Engineer: The target is a hemerythrin domain-containing protein from Niveibacterium sp.: MKRTAHLRPLSREHHAALRLASHLGQANSPEALEAAVADALALRPELLAHFRFEETVLIPELERFGEGTLVAQLRADHEVLIDFLASAPRMRRHAASFAQLLNEHVRFEERVLFPALEGHWDRNGHPPAWPQHAAGNDQDADMGADDGR

The starting design is an antibody Fv: VH: DVQLQESGPSLVKPSQTLSLTCSVTGDSITNKIWSWIRKFPGNRLEYMGFVLDDINREYNPSLKSRISITRDTSKNQYYLDLNSVTTEDTATYYCANADFEYWGQGTLVTVSA VL: DIVLTQSPATLSVTPGNSVSLSCRASQSVIAFLHWYQQKSHESPRLLIKYAYRRESGIPSRFSGSGSGTDFTLSINSVETEDFGMYFCQQLKNLLSTFGGGTKLEIK

The two are predicted to dock like this:
Amino acid sequence: MKRTAHLRPLSREHHAALRLASHLGQANSPEALEAAVADALALRPELLAHFRFEETVLIPELERFGEGTLVAQLRADHEVLIDFLASAPRMRRHAASFAQLLNEHVRFEERVLFPALEGHWDRNGHPPAWPQHAAGNDQDADMGADDGR
Amino acid sequence: DVQLQESGPSLVKPSQTLSLTCSVTGDSITNKIWSWIRKFPGNRLEYMGFVLDDINREYNPSLKSRISITRDTSKNQYYLDLNSVTTEDTATYYCANADFEYWGQGTLVTVSA
Amino acid sequence: DIVLTQSPATLSVTPGNSVSLSCRASQSVIAFLHWYQQKSHESPRLLIKYAYRRESGIPSRFSGSGSGTDFTLSINSVETEDFGMYFCQQLKNLLSTFGGGTKLEIK
């Protein structure tokens, strides 16, 4: 199923998030953990912008369509992810939990949230095109090929 | 400021339906989750369930066949109905908002013959 | 169903001393855990959101820690107004559950 144009930039950003989750979850030495935390800090501005865009743009749409339970899940996941991202010591201490949530959150968006929005838009009309919000990131510029599908 | 207030009977007979109202001021109840919680004698808290809208509601499995949580957006109220009560349903009942920042003051309901 | 086990059930403390209250989950709740204080005849008061975030107006002597299955509420230099019940609540699921509580009482 192809992602609608409104959501494609967010889906591309999810590739970097999933790679980060994998690095955090598979870190089994102090050196691997420090590298994964450094990657998280480097990706942090783009993750925070991603969450802000979803909260300011997608939540009003979800509320308009009566999807308040999805909104509750989105907000709760974001609050916890933001708290982890705010503290390198917390990320180090709780890397497995951070990895688990980041992975589950991306899957929730791709498999539940985005399809719900697309279904509502198909029935009720699509919103105007949104400007692309993501900044380019050299370390993640070409990771976005989930076309490995 | 958001305020929640429970209202309803303080005494209910066994086998009857317990019906409570939560009145919300300072916020609209639309598009938000609204919860019922109860505290038993002995200080045990039980999350009973929530309502968001006509189709989005979930209930504690231990109460599933007896409980209904509904709302009336025109009155900015939501409701608890608990069927077939027994003395084990004697508790203080609370309503609370989605983030659990705001709770009603609680209403004690005694189930007694 | 996620079970939260709080320990100890009762904790007697002299004011000025520090204490730690434990909450353990039967499965990972990541950081989706809140802490509450409830005094006699009052509604629960939210102290800590999401394991770590102290609510506005809550004194800095309260702090939360942990993730996954093991969580701790710490109270540094307990004051007389701190006595009462303390509950943890998991919110990993929309249908949440509460722990059995810890009673903090004066020694």
């Amino acid at each position: 199923m192809k992602r609608t144009a409104h959501l494609r930039p967010l889906s591309r950003e999810h590739h970097a998030a999933l790679r980060l989750a994998s690095h955090l979850g598979q870190a089994n030495s102090p050196e691997a953990l420090e590298a994964a935390v450094a990657d998280a800090l480097a990706l942090r501005p783009e993750l925070l912008a991603h969450f802000r865009f979803e909260e300011t743009v997608l939540i009003p749409e979800l509320e308009r369509f009566g999807e308040g339970t999805l909104v509750a899940q989105l907000r709760a996941d974001h609050e916890v992810l933001i708290d982890f991202l705010a503290s390198a010591p917390r990320m180090r201490r709780h890397a497995a939990s951070f990895a688990q949530l980041l992975n589950e959150h991306v899957r929730f968006e791709e498999r539940v949230l985005f399809p719900a929005l697309e279904g509502h838009w198909d029935r009720n009309g699509h919103p105007p095109a949104w400007p692309q919000h993501a900044a380019g990131n050299d370390q993640d510029a070409d990771m976005g090929a989930d076309d490995g599908r | 400021d958001v305020q929640l207030q429970e209202s309803g009977p303080s005494l209910v007979k066994p086998s009857q339906t317990l019906s409570l109202t939560c009145s919300v001021t300072g916020d609209s109840i639309t598009n938000k989750i609204w919860s019922w919680i109860r505290k038993f004698p002995g200080n045990r808290l039980e999350y009973m369930g929530f309502v968001l809208d006509d189709i989005n509601r979930e209930y504690n499995p231990s109460l599933k066949s007896r409980i209904s949580i509904t709302r009336d957006t025109s009155k900015n109220q939501y409701y608890l109905d608990l069927n077939s009560v027994t003395t084990e349903d004697t508790a203080t009942y609370y309503c609370a908002n989605a983030d659990f920042e705001y709770w009603g003051q609680g209403t004690l309901v005694t189930v007694s013959a | 169903d996620i079970v939260l086990t709080q320990s100890p059930a009762t904790l007697s403390v002299t004011p000025g001393n520090s204490v730690s209250l434990s909450c353990r989950a039967s499965q990972s709740v990541i950081a989706f855990l809140h802490w509450y204080q409830q005094k006699s005849h009052e509604s629960p008061r939210l102290l800590i959101k999401y394991a770590y975030r102290r609510e506005s107006g809550i004194p800095s002597r309260f702090s939360g820690s942990g993730s996954g299955t093991d969580f701790t509420l710490s109270i540094n230099s307990v004051e007389t107004e701190d006595f009462g019940m303390y509950f943890c609540q998991q919110l990993k699921n929309l249908l949440s559950t509460f722990g059995g509580g810890t009673k903090l009482e004066i020694k």

How does it sit?

Analyst: All structures and outcomes here are model predictions, with nothing measured in an assay. Numbering is sequential along each chain; antibody residues are marked heavy or light, and the rest are the target's.

The light chain does most of the work on a largely helical site. Light I30 and F32 cover a patch around V80 and L101, while light R53 and K92 pair with acidic residues. The heavy chain rests against E63, G68 and T69.

Engineer: What happens with light S28F and I30L?

Analyst: In CDR-L1, light S28 grazes Q100, and light I30 lies against S97, Q100 and L101. Computed binding goes down sharply, with no reliable placement. The added ring may crowd Q100, or leucine may fit less well than isoleucine.

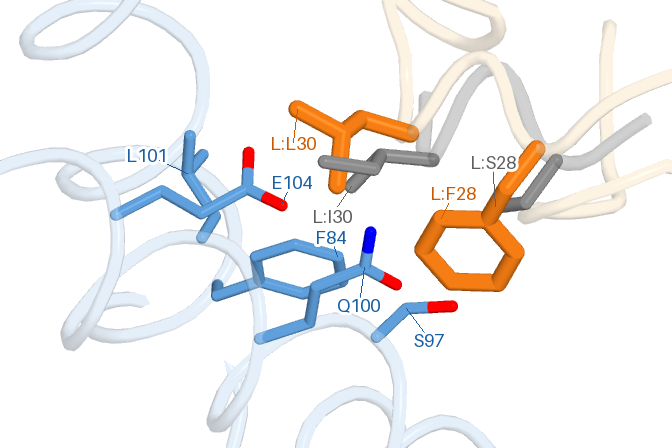
Light S28F and I30L overlaid on the earlier pose near S97, Q100 and L101, with old side chains gray, new ones orange and target residues blue. Here and below, any dashes link polar atoms that lie close in one sampled model; the text follows the consensus of the predictions, so the two can differ.

Engineer: And light A31G with Y50D?

Analyst: Light A31, in CDR-L1, brushes V80 and F84; light Y50, in CDR-L2, contacts V80 and hydrogen-bonds to E79. This mutant comes out far behind in the prediction, its position uncertain. Aspartate probably repels E79, and glycine may loosen CDR-L1.

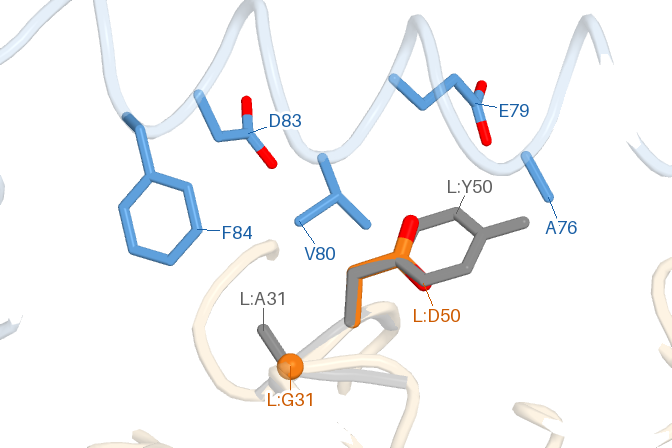
Light A31G and Y50D overlaid near E79, V80 and F84.

Engineer: What about heavy F50L with light Y50M?

Analyst: Heavy F50, in CDR-H2, leans on T69, and light Y50 on E79 and V80. The pair is far inferior by the score and yields no dependable complex. Neither mutation adds charge, so lost ring packing or the missing tyrosine hydroxyl may be responsible.

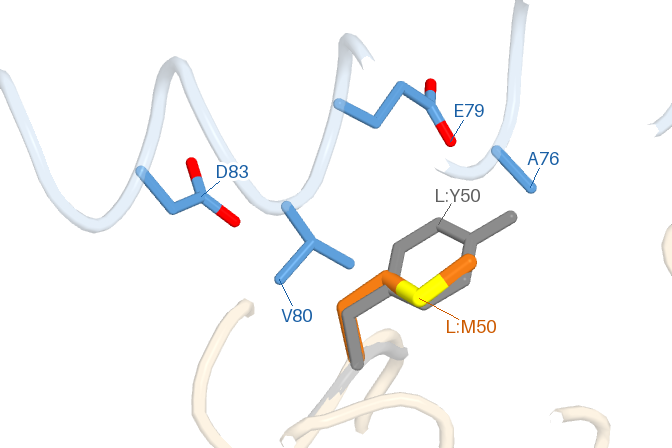
Light Y50M overlaid near E79 and V80.

Engineer: Suppose heavy F50L comes with light K92I?

Analyst: Besides the ring on T69, this replaces the CDR-L3 lysine that forms a salt bridge with E104. Computed binding drops steeply, and the fit is unclear. Isoleucine cannot pair with an acid, though heavy F50L may share the blame.

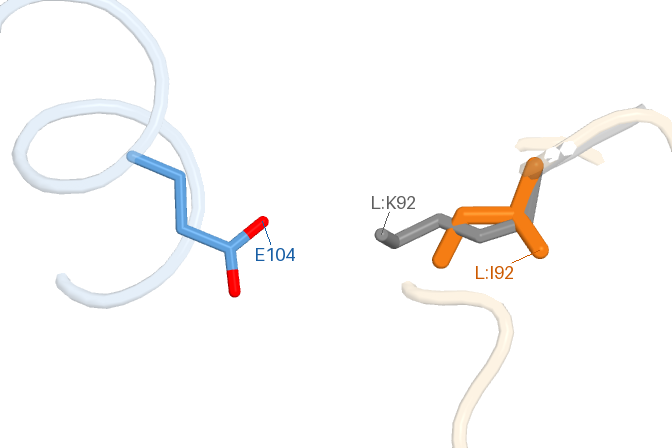
Light K92I overlaid near E104.

Engineer: How do heavy N31K and light R53S fare?

Analyst: Heavy N31, in CDR-H1, meets E63, while light R53, in CDR-L2, bridges to E79 and D83. The mutant comes out far behind in the prediction, without a settled orientation. Removing a positive charge beside two acids is a plausible cause.

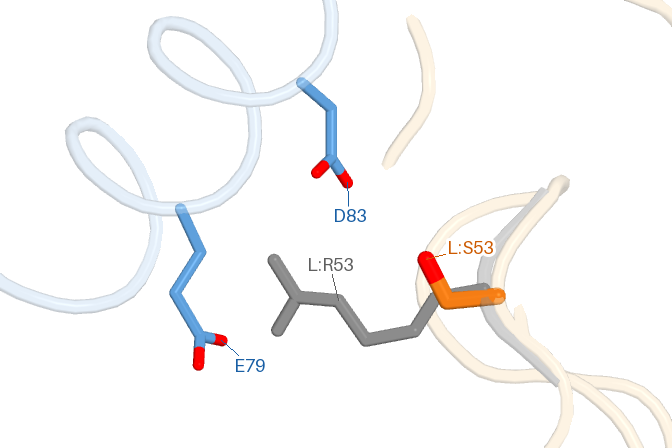
Light R53S overlaid near E79 and D83.

Engineer: And light Y52E with R53H?

Analyst: Light Y52 touches R90 and hydrogen-bonds to H94, next to light R53's salt bridges. By the score this is much inferior, and its contacts are unresolved. Glutamate and a mostly neutral histidine probably leave CDR-L2 poorly matched to E79 and D83.

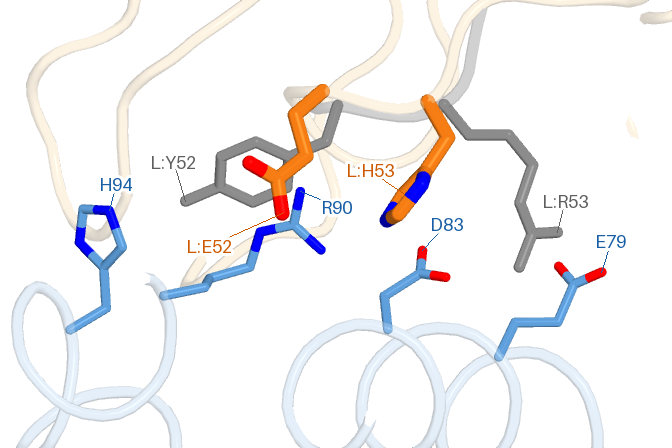
Light Y52E and R53H overlaid near E79, D83, R90 and H94.

Engineer: What do light R54S and L94F do?

Analyst: Light R54, in CDR-L2, has no lasting contact; light L94, in CDR-L3, sits on T69. This mutant comes out ahead of the start in the prediction and becomes the best design so far. Light F94 reaches both T69 and A72, while heavy N56 leaves T69. The ring's broader coverage likely helps, although light S54, still off the target, could contribute.

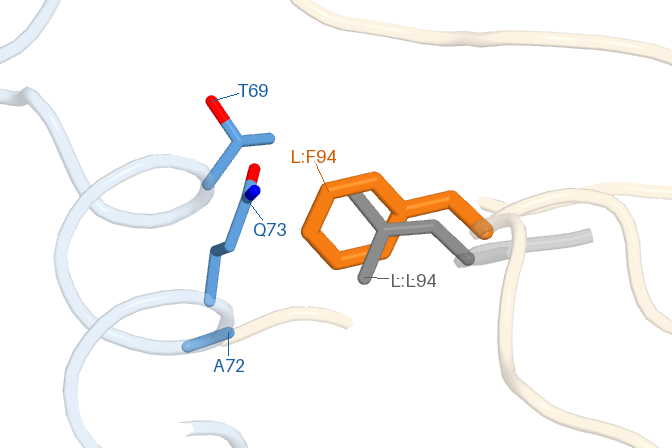
Light L94F near T69, A72 and Q73.

Engineer: From there, heavy T30I and light A31V?

Analyst: Heavy T30, in CDR-H1, stays clear of the target, and light A31 skims V80 and F84. Computed binding goes down, so neither mutation is kept. Light V31 gains F84, but light I30 loses it, light F32 loses D77 and light Y50 loses A76. Heavy N56 regains T69, and new hydrogen bonds join it to G66 and light Y52 to D83. Valine's bulk may nudge its neighbours out of place, outweighing those gains.

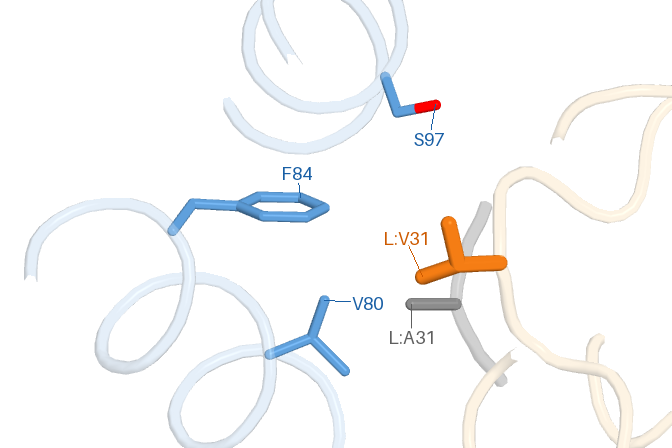
Light A31V near V80, F84 and S97.

Engineer: How about light F32V with Y52F?

Analyst: Light F32, in CDR-L1, spans A76, D77, V80 and L101; light Y52 hydrogen-bonds to H94. The result is far inferior by the score, with no trustworthy arrangement. Valine is probably too small for that patch, but the lost hydroxyl may also matter.

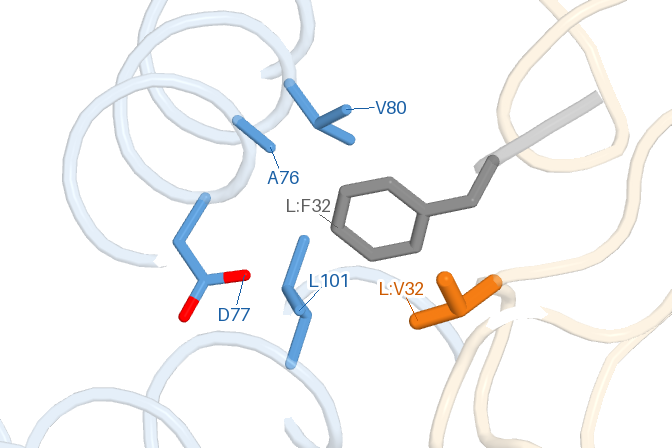
Light F32V near A76, D77, V80 and L101.

Engineer: And heavy R57L with light R53K?

Analyst: Heavy R57, in CDR-H2, makes no regular contact; light R53 lies along E79 and pairs with both it and D83. The mutant comes out behind in the prediction. Lysine keeps only the E79 bridge. Light Y52 picks up F84 as light I30 loses it, and heavy N56 hydrogen-bonds to G66's backbone. Either mutation could account for the decline.

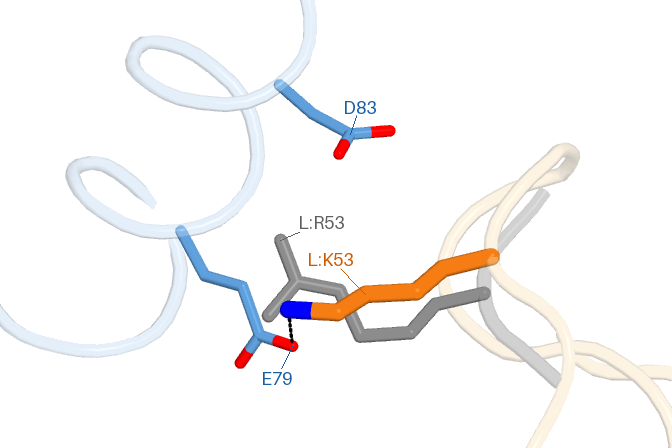
Light R53K near E79 and D83.

Engineer: How does heavy N56S with light Y52Q compare?

Analyst: Heavy N56, in CDR-H2, just reaches G66; light Y52 rests on H94 and hydrogen-bonds to it. Computed binding falls a long way, leaving the placement doubtful. Glutamine lacks the ring, as phenylalanine lacks the hydroxyl, so this position may prefer a large ring with a hydrogen-bonding group, though heavy N56S could also matter.

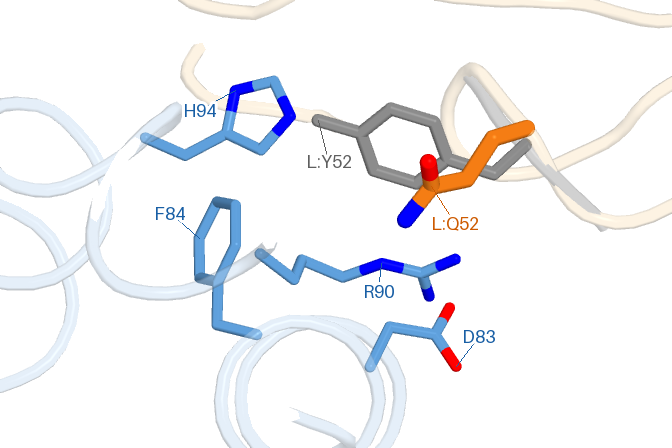
Light Y52Q overlaid near D83, F84, R90 and H94.

Engineer: What if light R53K comes with light L91V?

Analyst: Light R53 again starts with both salt bridges, and light L91, in CDR-L3, has no persistent contact. Computed binding goes up, making this the best design so far, and both mutations carry forward alongside light R54S and L94F. Lysine again bridges only to E79, and valine stays off the target, so the contacts don't explain the gain. The accompanying mutations apparently separate the two lysine mutants, perhaps through loop shape.

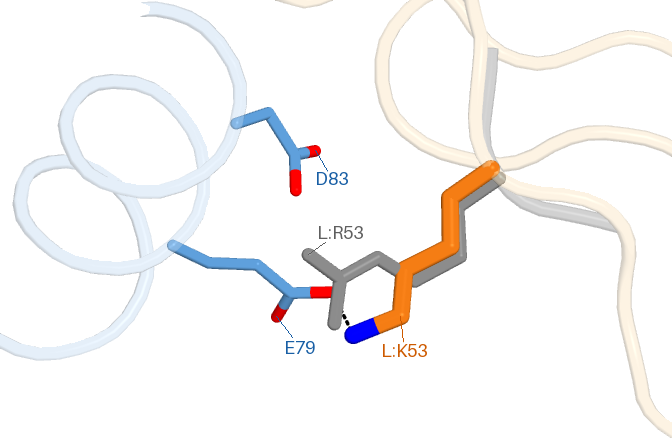
Light R53K beside E79 and D83.

Engineer: What follows from heavy D54E and light Y52W?

Analyst: Heavy D54, in CDR-H2, has no stable contact; light Y52 meets R90 and hydrogen-bonds to H94. This mutant is superior by the score, and both mutations stay. Tryptophan spreads over D83, F84, R90 and H94, while heavy E54 remains uninvolved. The wider ring likely more than repays the lost hydrogen bond, though its effect isn't isolated.

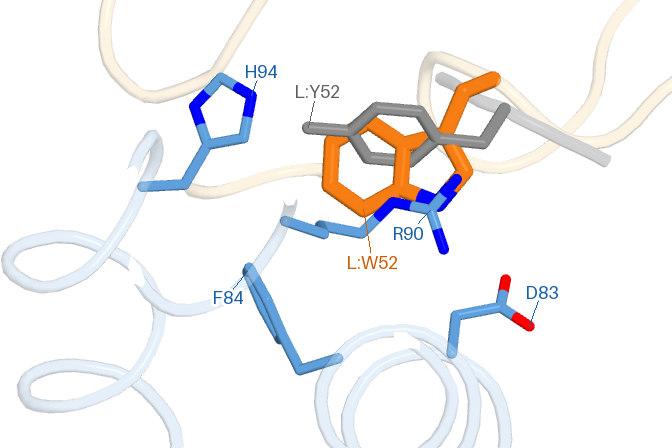
Light Y52W near D83, F84, R90 and H94.

Engineer: And heavy D53Y with light F32L?

Analyst: Heavy D53, in CDR-H2, grazes G66, and light F32 covers A76, D77, V80 and L101. The prediction puts this far behind, with no clear binding mode. Leucine, like valine, may be a poor substitute for the flat ring, or tyrosine may crowd G66.

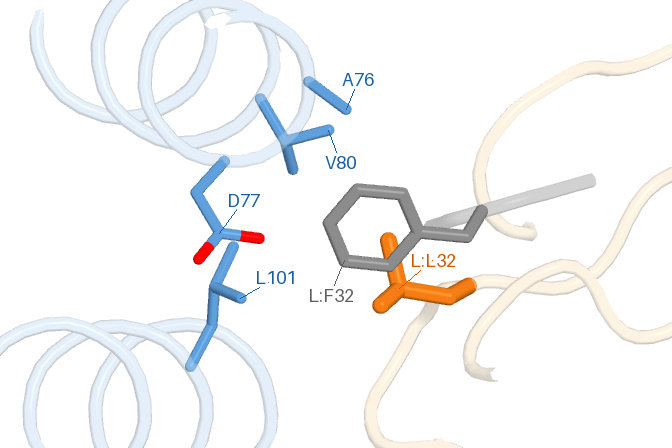
Light F32L near A76, D77, V80 and L101.

Engineer: What about heavy N56I with light F94R?

Analyst: Heavy N56 brushes G66, and light F94 lies over T69 and A72. Computed binding goes down heavily, and no convincing complex emerges. Charged, flexible arginine probably suits that small uncharged patch poorly, though isoleucine could also hurt.

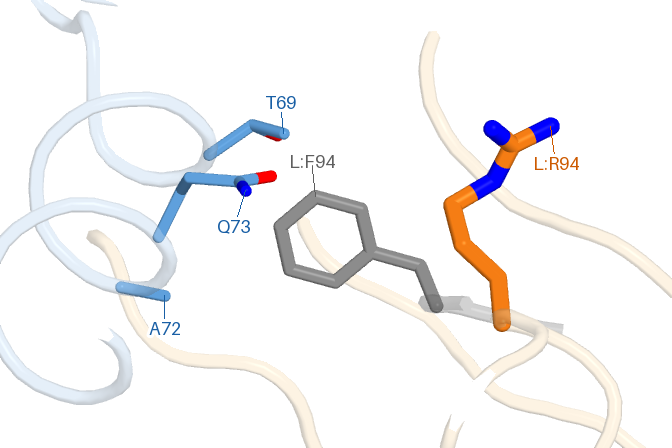
Light F94R near T69, A72 and Q73.

Engineer: Which design is best overall?

Analyst: The one with heavy D54E and light Y52W, R53K, R54S, L91V and L94F. It comes out far ahead of the start, with a confidently predicted interface: VH: DVQLQESGPSLVKPSQTLSLTCSVTGDSITNKIWSWIRKFPGNRLEYMGFVLDEINREYNPSLKSRISITRDTSKNQYYLDLNSVTTEDTATYYCANADFEYWGQGTLVTVSA VL: DIVLTQSPATLSVTPGNSVSLSCRASQSVIAFLHWYQQKSHESPRLLIKYAWKSESGIPSRFSGSGSGTDFTLSINSVETEDFGMYFCQQVKNFLSTFGGGTKLEIK

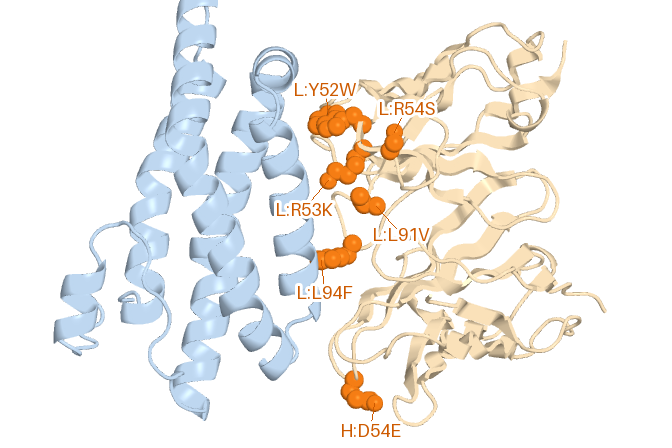
The final complex, with the target pale blue, the antibody pale orange and side chains differing from the start as orange spheres.

Engineer: What does this target want from a binder?

Analyst: The predictions favor broad rings on its helices: light F32 over V80 and L101, light Y50 along A76, E79 and V80, light W52 across F84 and H94, and light F94 on T69 and A72. Light I30 and heavy F50 and L52 add hydrophobic packing.

They also favor positive charges facing its acids. In the final model, light K49 pairs with E79, light K53 with both E79 and D83, and light K92 with E104. Small residues supply hydrogen bonds: light S28 to Q100, light S67 to H94 and S97, and light G68's backbone to S97.

They argue against shrinking those rings, removing the positive charge at light 53 or 92, adding acids to CDR-L2, or enlarging light A31. Because the mutations come in pairs, each single-position preference remains an inference.